# Side-chain swaps in a minibinder against a Magnetofaba australis protein

The target was a putative nitrogen fixation-like protein from Magnetofaba australis, or possibly one domain of it: MIFLTESRYTPQERKSMKVAITSQNRKSVTQHAGKCRNYWLYTVEAGVVVNKELLELPMGQAFHDWPHGQPHPIDGVDLYITASVGQGLRNRLAQNGTHVVITEQTDLELALEEGLASLAAE

The starting design was a helical minibinder of 86 residues: PSEEIRRLIREIARLAFRVYKIAGDDEVLGIIDLAGRLAGVHSDEVFEALDNRDPEGLERILERISEEDLLELRRRLLEIIRRNSQ

Folding the sequences together gives this model.
């Protein structure tokens, strides 16, 4: 039995997955992630959405305006879906181990399906 | 404001929406920060006008900017468009 095969069947596949979609207007995907203050947060278990909630940050608390080195509310997500992301935010998400999906979908449900499918294909 | 300045503001708004659509985050966020600073408003107000597709809201913000600074903003927007159209 190959050790790599056993490690691919990790506890993370059995745990909740946190997904964020940038959605400043709360109805569609926000094009530029760095100034976005509002996110739809999904909890996904075994490919099924089990919770959906809105995270709203006050004026001045978008990542672009966020103090360097401080924890940000989005740090804990496993999958981050947006239309465009700047280098600083992309680097932060990579450091967190967050998978980033860049989508052309404006529809939130289509964007979520695309992001989940992309992660499953890895 | 004079008709010349009104025309300049409408042109700048059109250019800003085009930049928002075609340029990457870093260039877009830079323009948003610049416009907010020049107008004396929080950059979130500029961002929201662009993201909500609100040309009248953006024009009201631009009315706060001096003609000299409007001309510089236009120059930067045109440069970004040029870079992102090739």

Every structure and outcome here was predicted by computation, and none was measured at the bench.

The site was mostly polar, built from loops and short helical stretches. At one end, binder Asp25 hydrogen-bonded to the target's His32, Ser84 and nearby backbone, while binder Tyr20 and Val28 leaned on that same histidine. In the middle, binder Leu29 and Asp33 met target His64. At the other end, the target's Lys35 and Arg37 formed a basic patch facing Ser43, Asp44 and Glu48 on the binder's third helix, with binder Phe47 lying alongside the lysine.

Each mutant was made from, and compared with, the best design up to that point, called the current lead. All swaps were in the binder.

## 1. p.Tyr20Phe

After p.Tyr20Phe, the binder was predicted to hold the target more tightly than the starting design did. Without its hydroxyl, this first-helix ring still rested against target Gln31 and His32. Backbone hydrogen bonds to Gln31 were lost, and binder Glu48 gained a bond to target Gln24. That trade did not clearly explain the gain, but the mutant became the current lead.

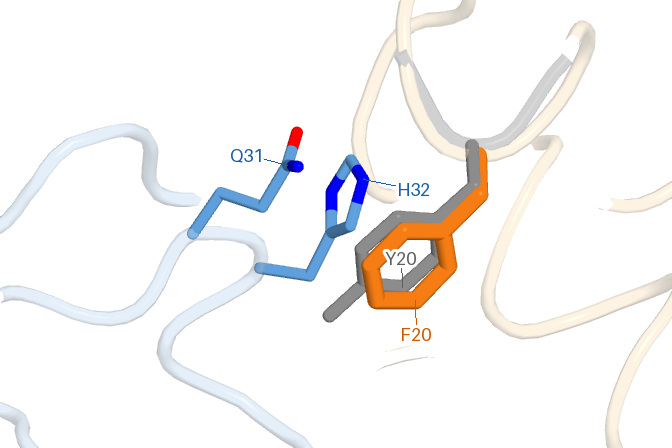
The p.Tyr20Phe swap, with the old side chain in gray, the new one in orange, and target Gln31 and His32 in blue. Dashes in these pictures mark polar contacts in a single prediction; the description keeps to bonds found in a majority of the models.

## 2. p.Asn52Ser

The thing to know about p.Asn52Ser is that it strengthened the modelled interaction. The asparagine, on the third helix, had only grazed target Asn25, and the smaller serine made no lasting contact, so the interface offered no obvious reason. The swap was carried forward with Phe20.

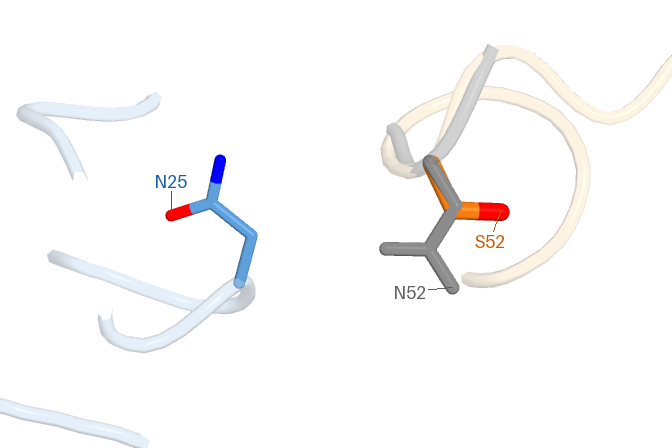
The p.Asn52Ser swap beside target Asn25.

## 3. p.Phe20Thr

With p.Phe20Thr, predicted recognition of the target continued essentially unaltered. Threonine gave up the ring's packing on target Gln31 and His32, and its backbone bonded to Gln31 instead of His32. Binder Asp26 picked up a hydrogen bond to the backbone of target Gln87, which may have compensated. The current lead kept Phe20.

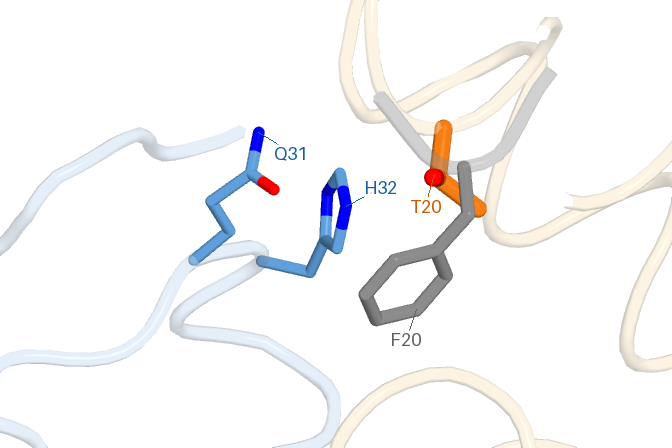
The p.Phe20Thr swap with target Gln31 and His32.

## 4. p.Phe47Leu

After p.Phe47Leu, the binder was expected to hold on far more loosely than the current lead. The phenylalanine had lain against target Gln24, His32, Lys35 and Cys36; with leucine, the binder could not be placed reliably. Hydrophobicity alone was apparently insufficient, perhaps because this surface called for a broad, flat ring.

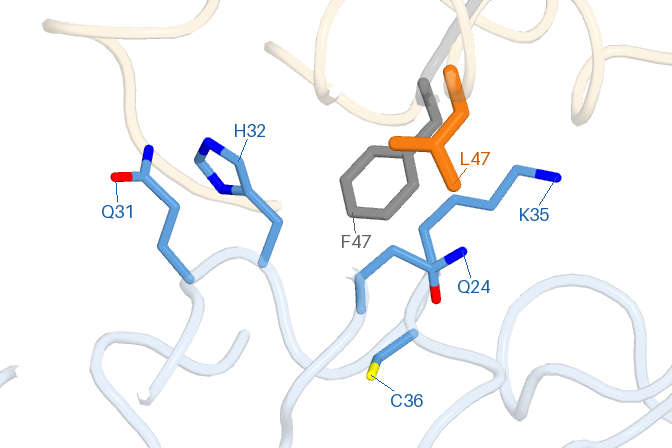
The p.Phe47Leu swap among target Gln24, Gln31, His32, Lys35 and Cys36.

## 5. p.Val28Ser/p.Asp44Val

The point about p.Val28Ser/p.Asp44Val is that it greatly weakened the computed interaction, leaving no trustworthy binding mode. Binder Val28 had touched target His32, while binder Asp44 had formed salt bridges with target Lys35 and Arg37 and bonded to the backbone of Gly60. Removing that carboxylate was a plausible cause, although the swaps were never separated.

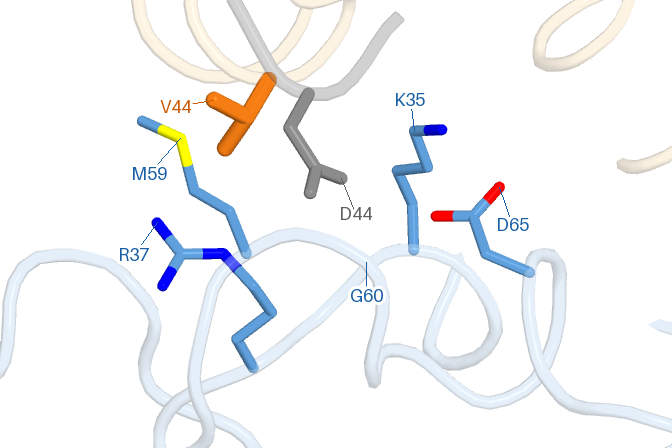
The p.Asp44Val swap with target Lys35, Arg37, Met59, Gly60 and Asp65.

## 6. p.Phe20Glu/p.Val28Ala

With p.Phe20Glu/p.Val28Ala, predicted recognition deteriorated sharply. Both new residues still reached target His32, but position 20 no longer lay against target Gln31. A charge in place of the ring and a smaller neighbor probably left the histidine less well covered, though neither swap could be blamed alone.

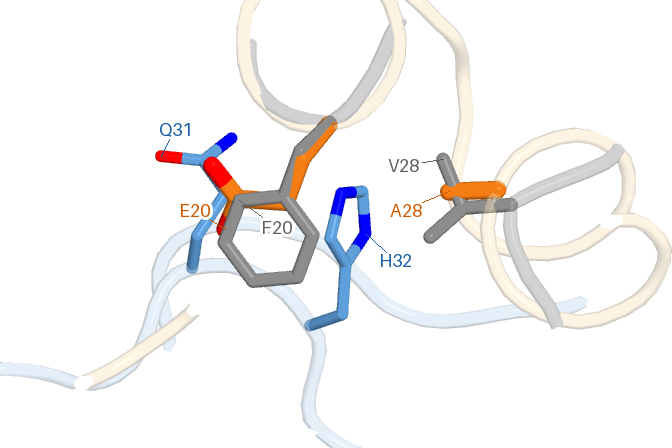
The p.Phe20Glu/p.Val28Ala swaps beside target Gln31 and His32.

## 7. p.Asp26Glu/p.Asp33Met

After p.Asp26Glu/p.Asp33Met, the modelled grip was much looser than the current lead's. Both positions sat on the second helix. Residue 26 stayed at the fringe, near target Gln87, whereas methionine at 33 lost the aspartate's hydrogen bond and packing with target His64. Binder Asp25 also lost part of its network, suggesting that the disturbance spread beyond the swapped residues.

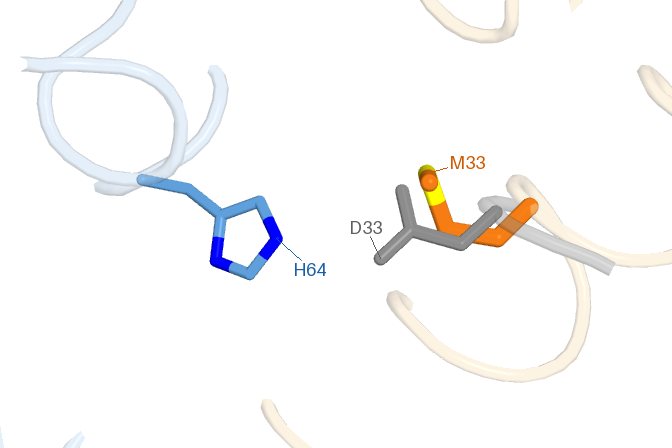
The p.Asp33Met swap near target His64.

## 8. p.Leu29Phe

What mattered about p.Leu29Phe was that it weakened the predicted interaction. The ring kept leucine's contacts with target Gly34, Lys35 and His64 and even added His32. However, binder Asp25 lost its packing on target Ser84 and its bond to the backbone of Val85. The extra bulk may have eased that aspartate out of position.

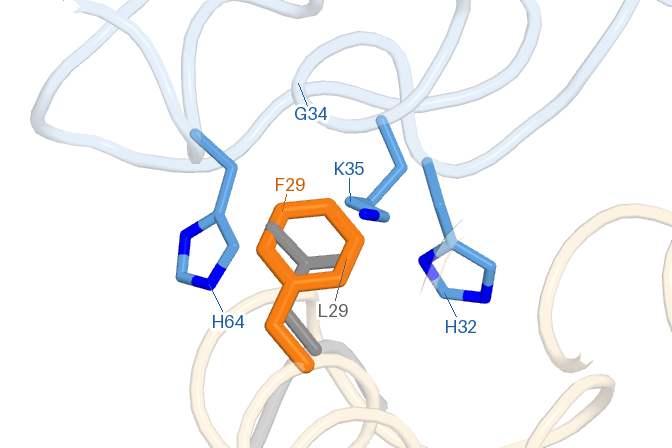
The p.Leu29Phe swap among target His32, Gly34, Lys35 and His64.

## 9. p.Phe20Trp/p.Ser43Asp

Once p.Phe20Trp/p.Ser43Asp was made, computed recognition fell off steeply. Locally both looked attractive: tryptophan added hydrogen bonding to target Gln31, and aspartate turned serine's hydrogen bond with target Lys35 into a salt bridge. But binder Asp25 lost its bond to the backbone of target Ala33, and binder Asp33 its bond to target His64. Those losses may have outweighed the gains, whichever swap caused them.

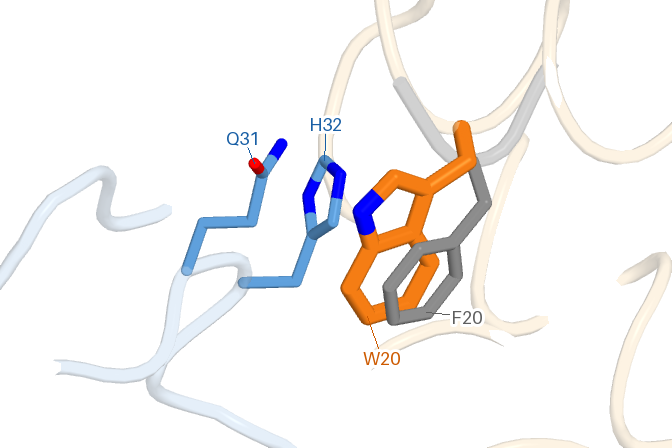
The p.Phe20Trp swap with target Gln31 and His32.

## 10. p.Asp33Thr

After p.Asp33Thr, the binder was predicted to hold on far more loosely than the current lead. Removing a negative charge near target Asp65 might have seemed helpful, but threonine failed to engage target His64, and binder Asp25 again let go of target Ala33. The histidine contact was probably worth more than the repulsion cost.

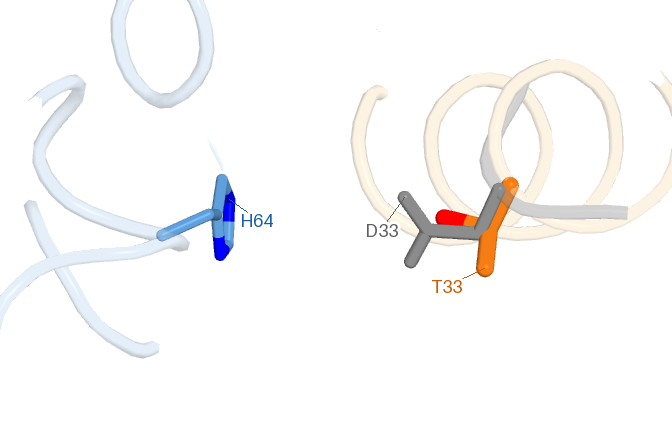
The p.Asp33Thr swap near target His64.

## 11. p.Asp25Gly

The thing to know about p.Asp25Gly is that it severely weakened the modelled interaction. The aspartate had hydrogen-bonded to target His32 and Ser84 and to the backbone of Ala33, Val85 and Gly86, a setting well suited to a carboxylate's oxygens. Glycine had no side chain to offer, and the binder shifted, leaving this residue just brushing target His64.

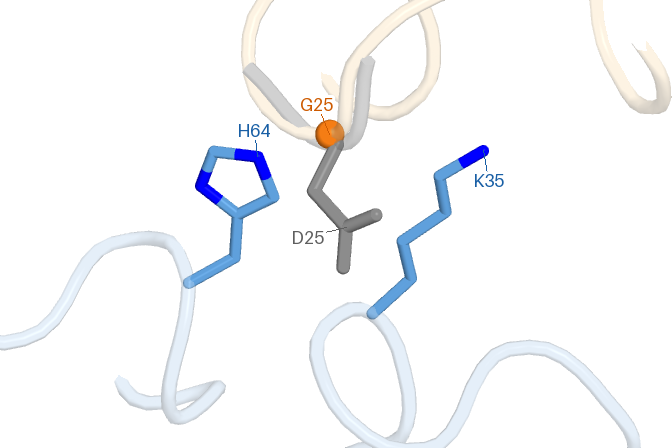
The p.Asp25Gly swap with target Lys35 and His64, the earlier binder superposed on the mutant's pose.

## 12. p.Leu38Phe

With p.Leu38Phe, recognition was expected to continue much as before. Neither residue at this second-helix position made a persistent contact with the target, which presumably explained the indifference. The swap was not kept.

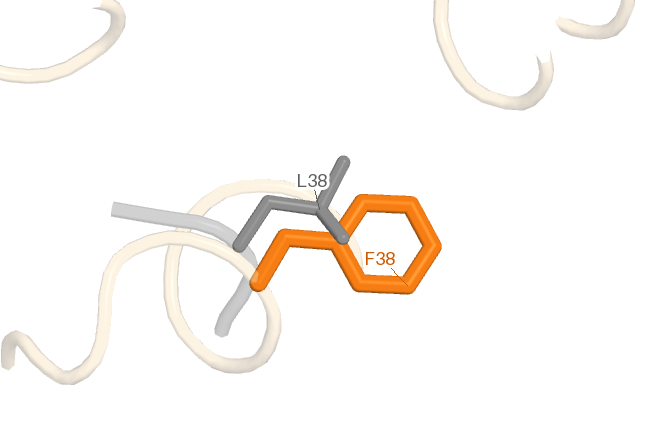
The p.Leu38Phe swap, with no target residue near enough to draw.

## 13. p.Ala23Val/p.Asp51Arg

After p.Ala23Val/p.Asp51Arg, the predicted hold was far looser than the current lead's, and no convincing complex emerged. Binder Ala23, in a loop, had skimmed target His32, and binder Asp51 had rested on target Gln24. Crowding in the loop, or a long cation on the helix facing the basic patch, could have been responsible.

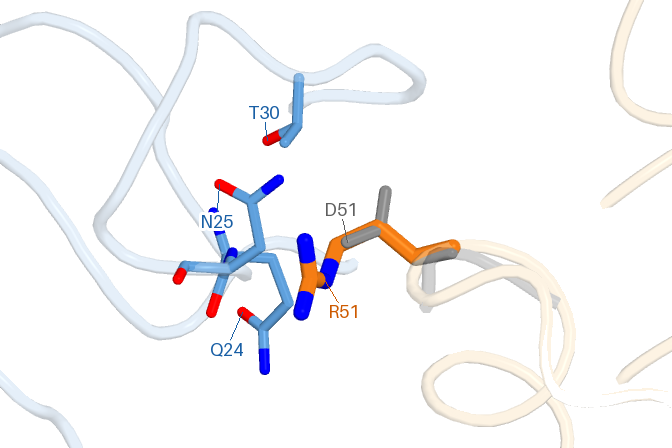
The p.Asp51Arg swap with target Gln24, Asn25 and Thr30, the mutant superposed on the earlier design's pose.

## 14. p.Phe47His

The point about p.Phe47His is that it greatly weakened the computed interaction. Histidine found a hydrogen bond to the backbone of target Gln31 but abandoned the phenylalanine's packing. Together with the leucine mutant, this suggested that the position needed a side chain both aromatic and nonpolar.

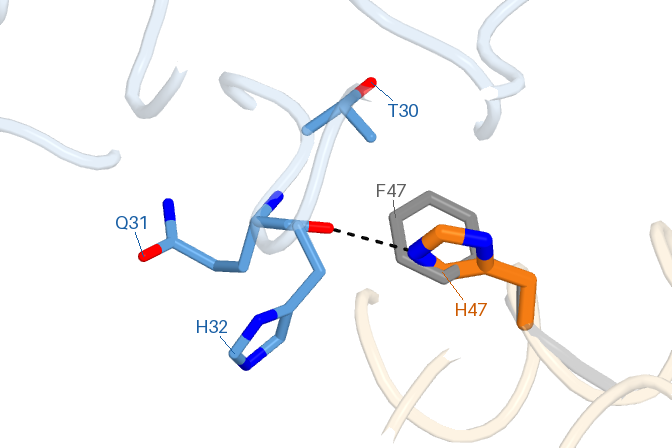
The p.Phe47His swap with target Thr30, Gln31 and His32, the earlier binder superposed on the mutant's pose.

## 15. p.Gly30Pro/p.Glu48Asp

With p.Gly30Pro/p.Glu48Asp, predicted recognition improved. The shorter acid kept the salt bridge to target Arg37 while losing the hydrogen bond to Gln24, and position 30 stayed clear of the target. Binder Phe20, Asp26 and Leu29 gained contacts with target Gln31, Gln87 and His32, respectively, although binder Asp25 lost its bond to target Val85. Either proline's restricted backbone or the shorter acid might have adjusted the fit. Both swaps joined the current lead.

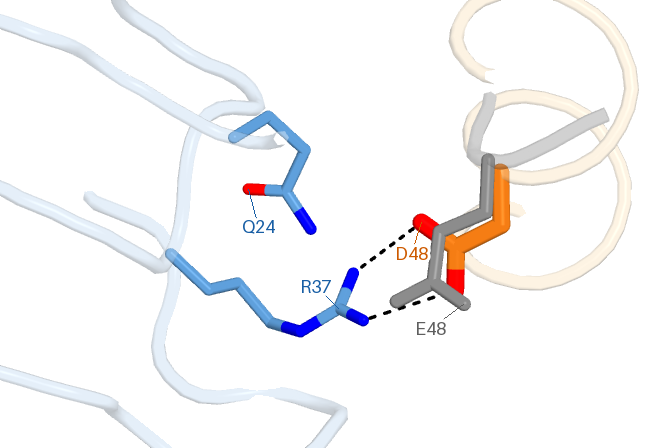
The p.Glu48Asp swap with target Gln24 and Arg37.

## 16. p.Phe20Glu

After p.Phe20Glu, the modelled binder held on more loosely than the current lead. Glutamate stayed on target His32 but lost Gln31, and binder Asp25 rearranged its hydrogen bonds. Since threonine had been tolerated here in an earlier lead, the charge or the lost backbone bond to Gln31 seemed a likelier cause than the missing ring alone.

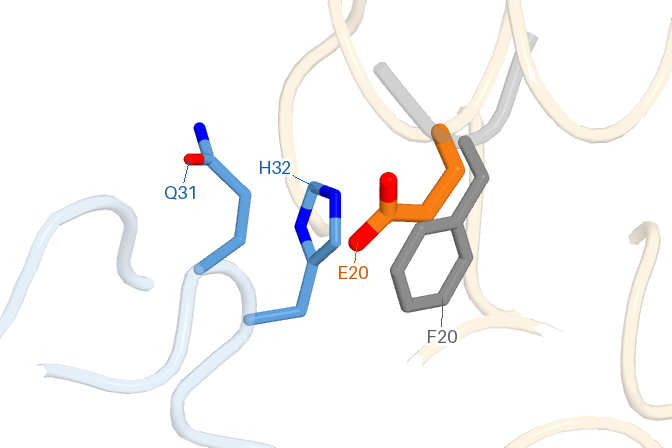
The p.Phe20Glu swap beside target Gln31 and His32.

## 17. p.Ala23His/p.Leu29Phe

What mattered about p.Ala23His/p.Leu29Phe was that it sharply weakened the predicted interaction. Histidine, like alanine, hardly reached target His32, and phenylalanine kept the same partners as leucine. Binder Asp25, however, lost target Ser84 and its bond to the backbone of Ala33. This echoed p.Leu29Phe alone, though the larger penalty could have reflected the loop swap or the changed lead.

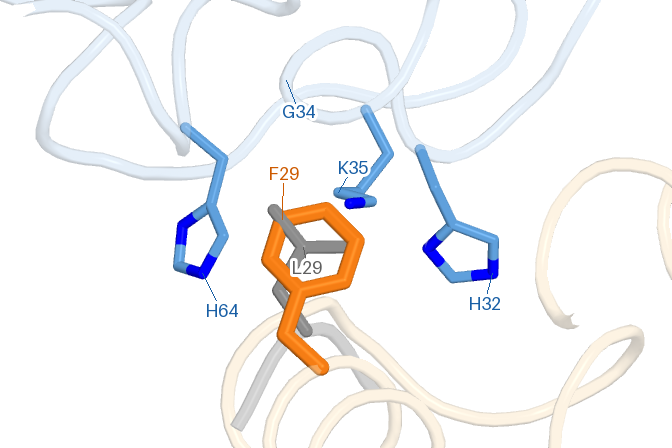
The p.Leu29Phe swap with target His32, Gly34, Lys35 and His64.

## 18. p.His42Tyr

Once p.His42Tyr was made, computed recognition deteriorated badly, and the binder's placement became uncertain. The histidine, in the loop before the third helix, had rested against target Met59. Tyrosine may have been too large there, but without a dependable structure that remained a guess.

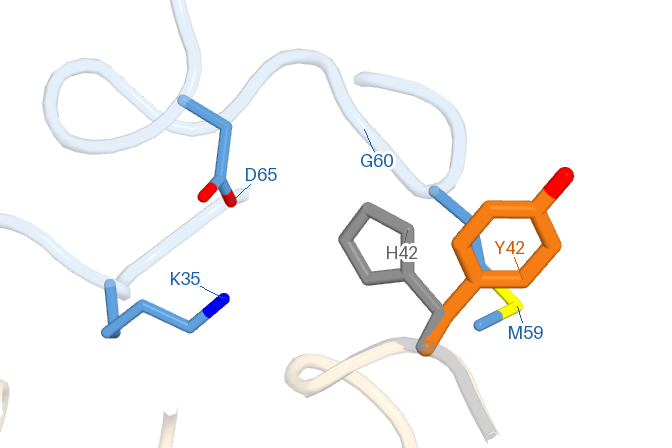
The p.His42Tyr swap with target Lys35, Met59, Gly60 and Asp65, the mutant superposed on the earlier design's pose.

## 19. p.Asp25Ser

After p.Asp25Ser, the binder was expected to hold on much more loosely than the current lead. It adopted a different pose, with serine only glancing off the target around Gly34, Lys35 and His64. A short, neutral hydroxyl apparently could not replace the carboxylate linking target His32 to the Ser84 loop.

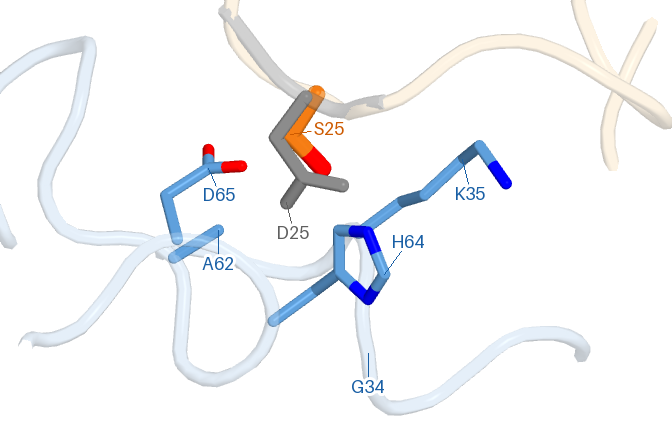
The p.Asp25Ser swap with target Gly34, Lys35, Ala62, His64 and Asp65, the earlier binder superposed on the mutant's pose.

## The final design and what the target favored

The best design was mutant 15, carrying p.Tyr20Phe/p.Gly30Pro/p.Glu48Asp/p.Asn52Ser: PSEEIRRLIREIARLAFRVFKIAGDDEVLPIIDLAGRLAGVHSDEVFDALDSRDPEGLERILERISEEDLLELRRRLLEIIRRNSQ

It was predicted to bind far better than the starting design, and its interface was modelled with confidence.

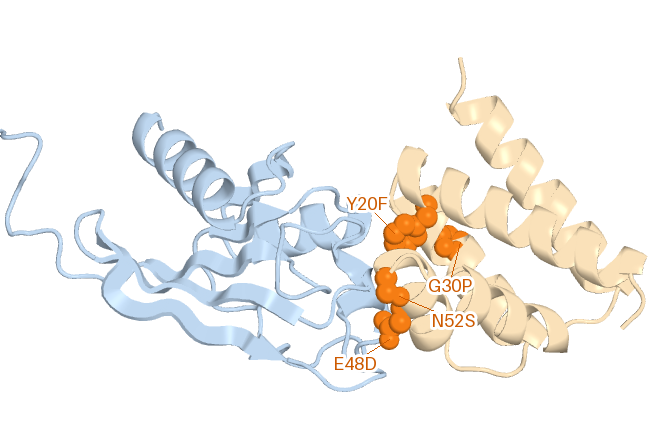
The whole final complex, with the target in pale blue, the binder in pale orange, and side chains that differ from the start as orange spheres.

The predictions favored a binder that kept aspartate at 25, bonded between target His32 and the Ser84 loop; aspartate at 33, engaging target His64; and phenylalanine at 47, spread over target Gln24, Lys35 and Cys36. Every replacement tried at these positions came with a large predicted cost.

Around those anchors, they preferred leucine to phenylalanine at binder position 29, and histidine to tyrosine at 42. Position 20 was more forgiving: phenylalanine beat tyrosine and glutamate, while threonine did about as well. The favored design met the target's Lys35 and Arg37 with Ser43, Asp44 and Asp48, and also carried Ser52 and Pro30, though of these only Ser52 was tested by itself.

The modelling argued against trimming or neutralizing the anchoring aspartates, giving up the nonpolar ring at 47, and placing an acid at 20. It also cautioned against adding bulk for the sake of extra contacts, which repeatedly coincided with a disturbed network around binder Asp25 and weaker predicted binding.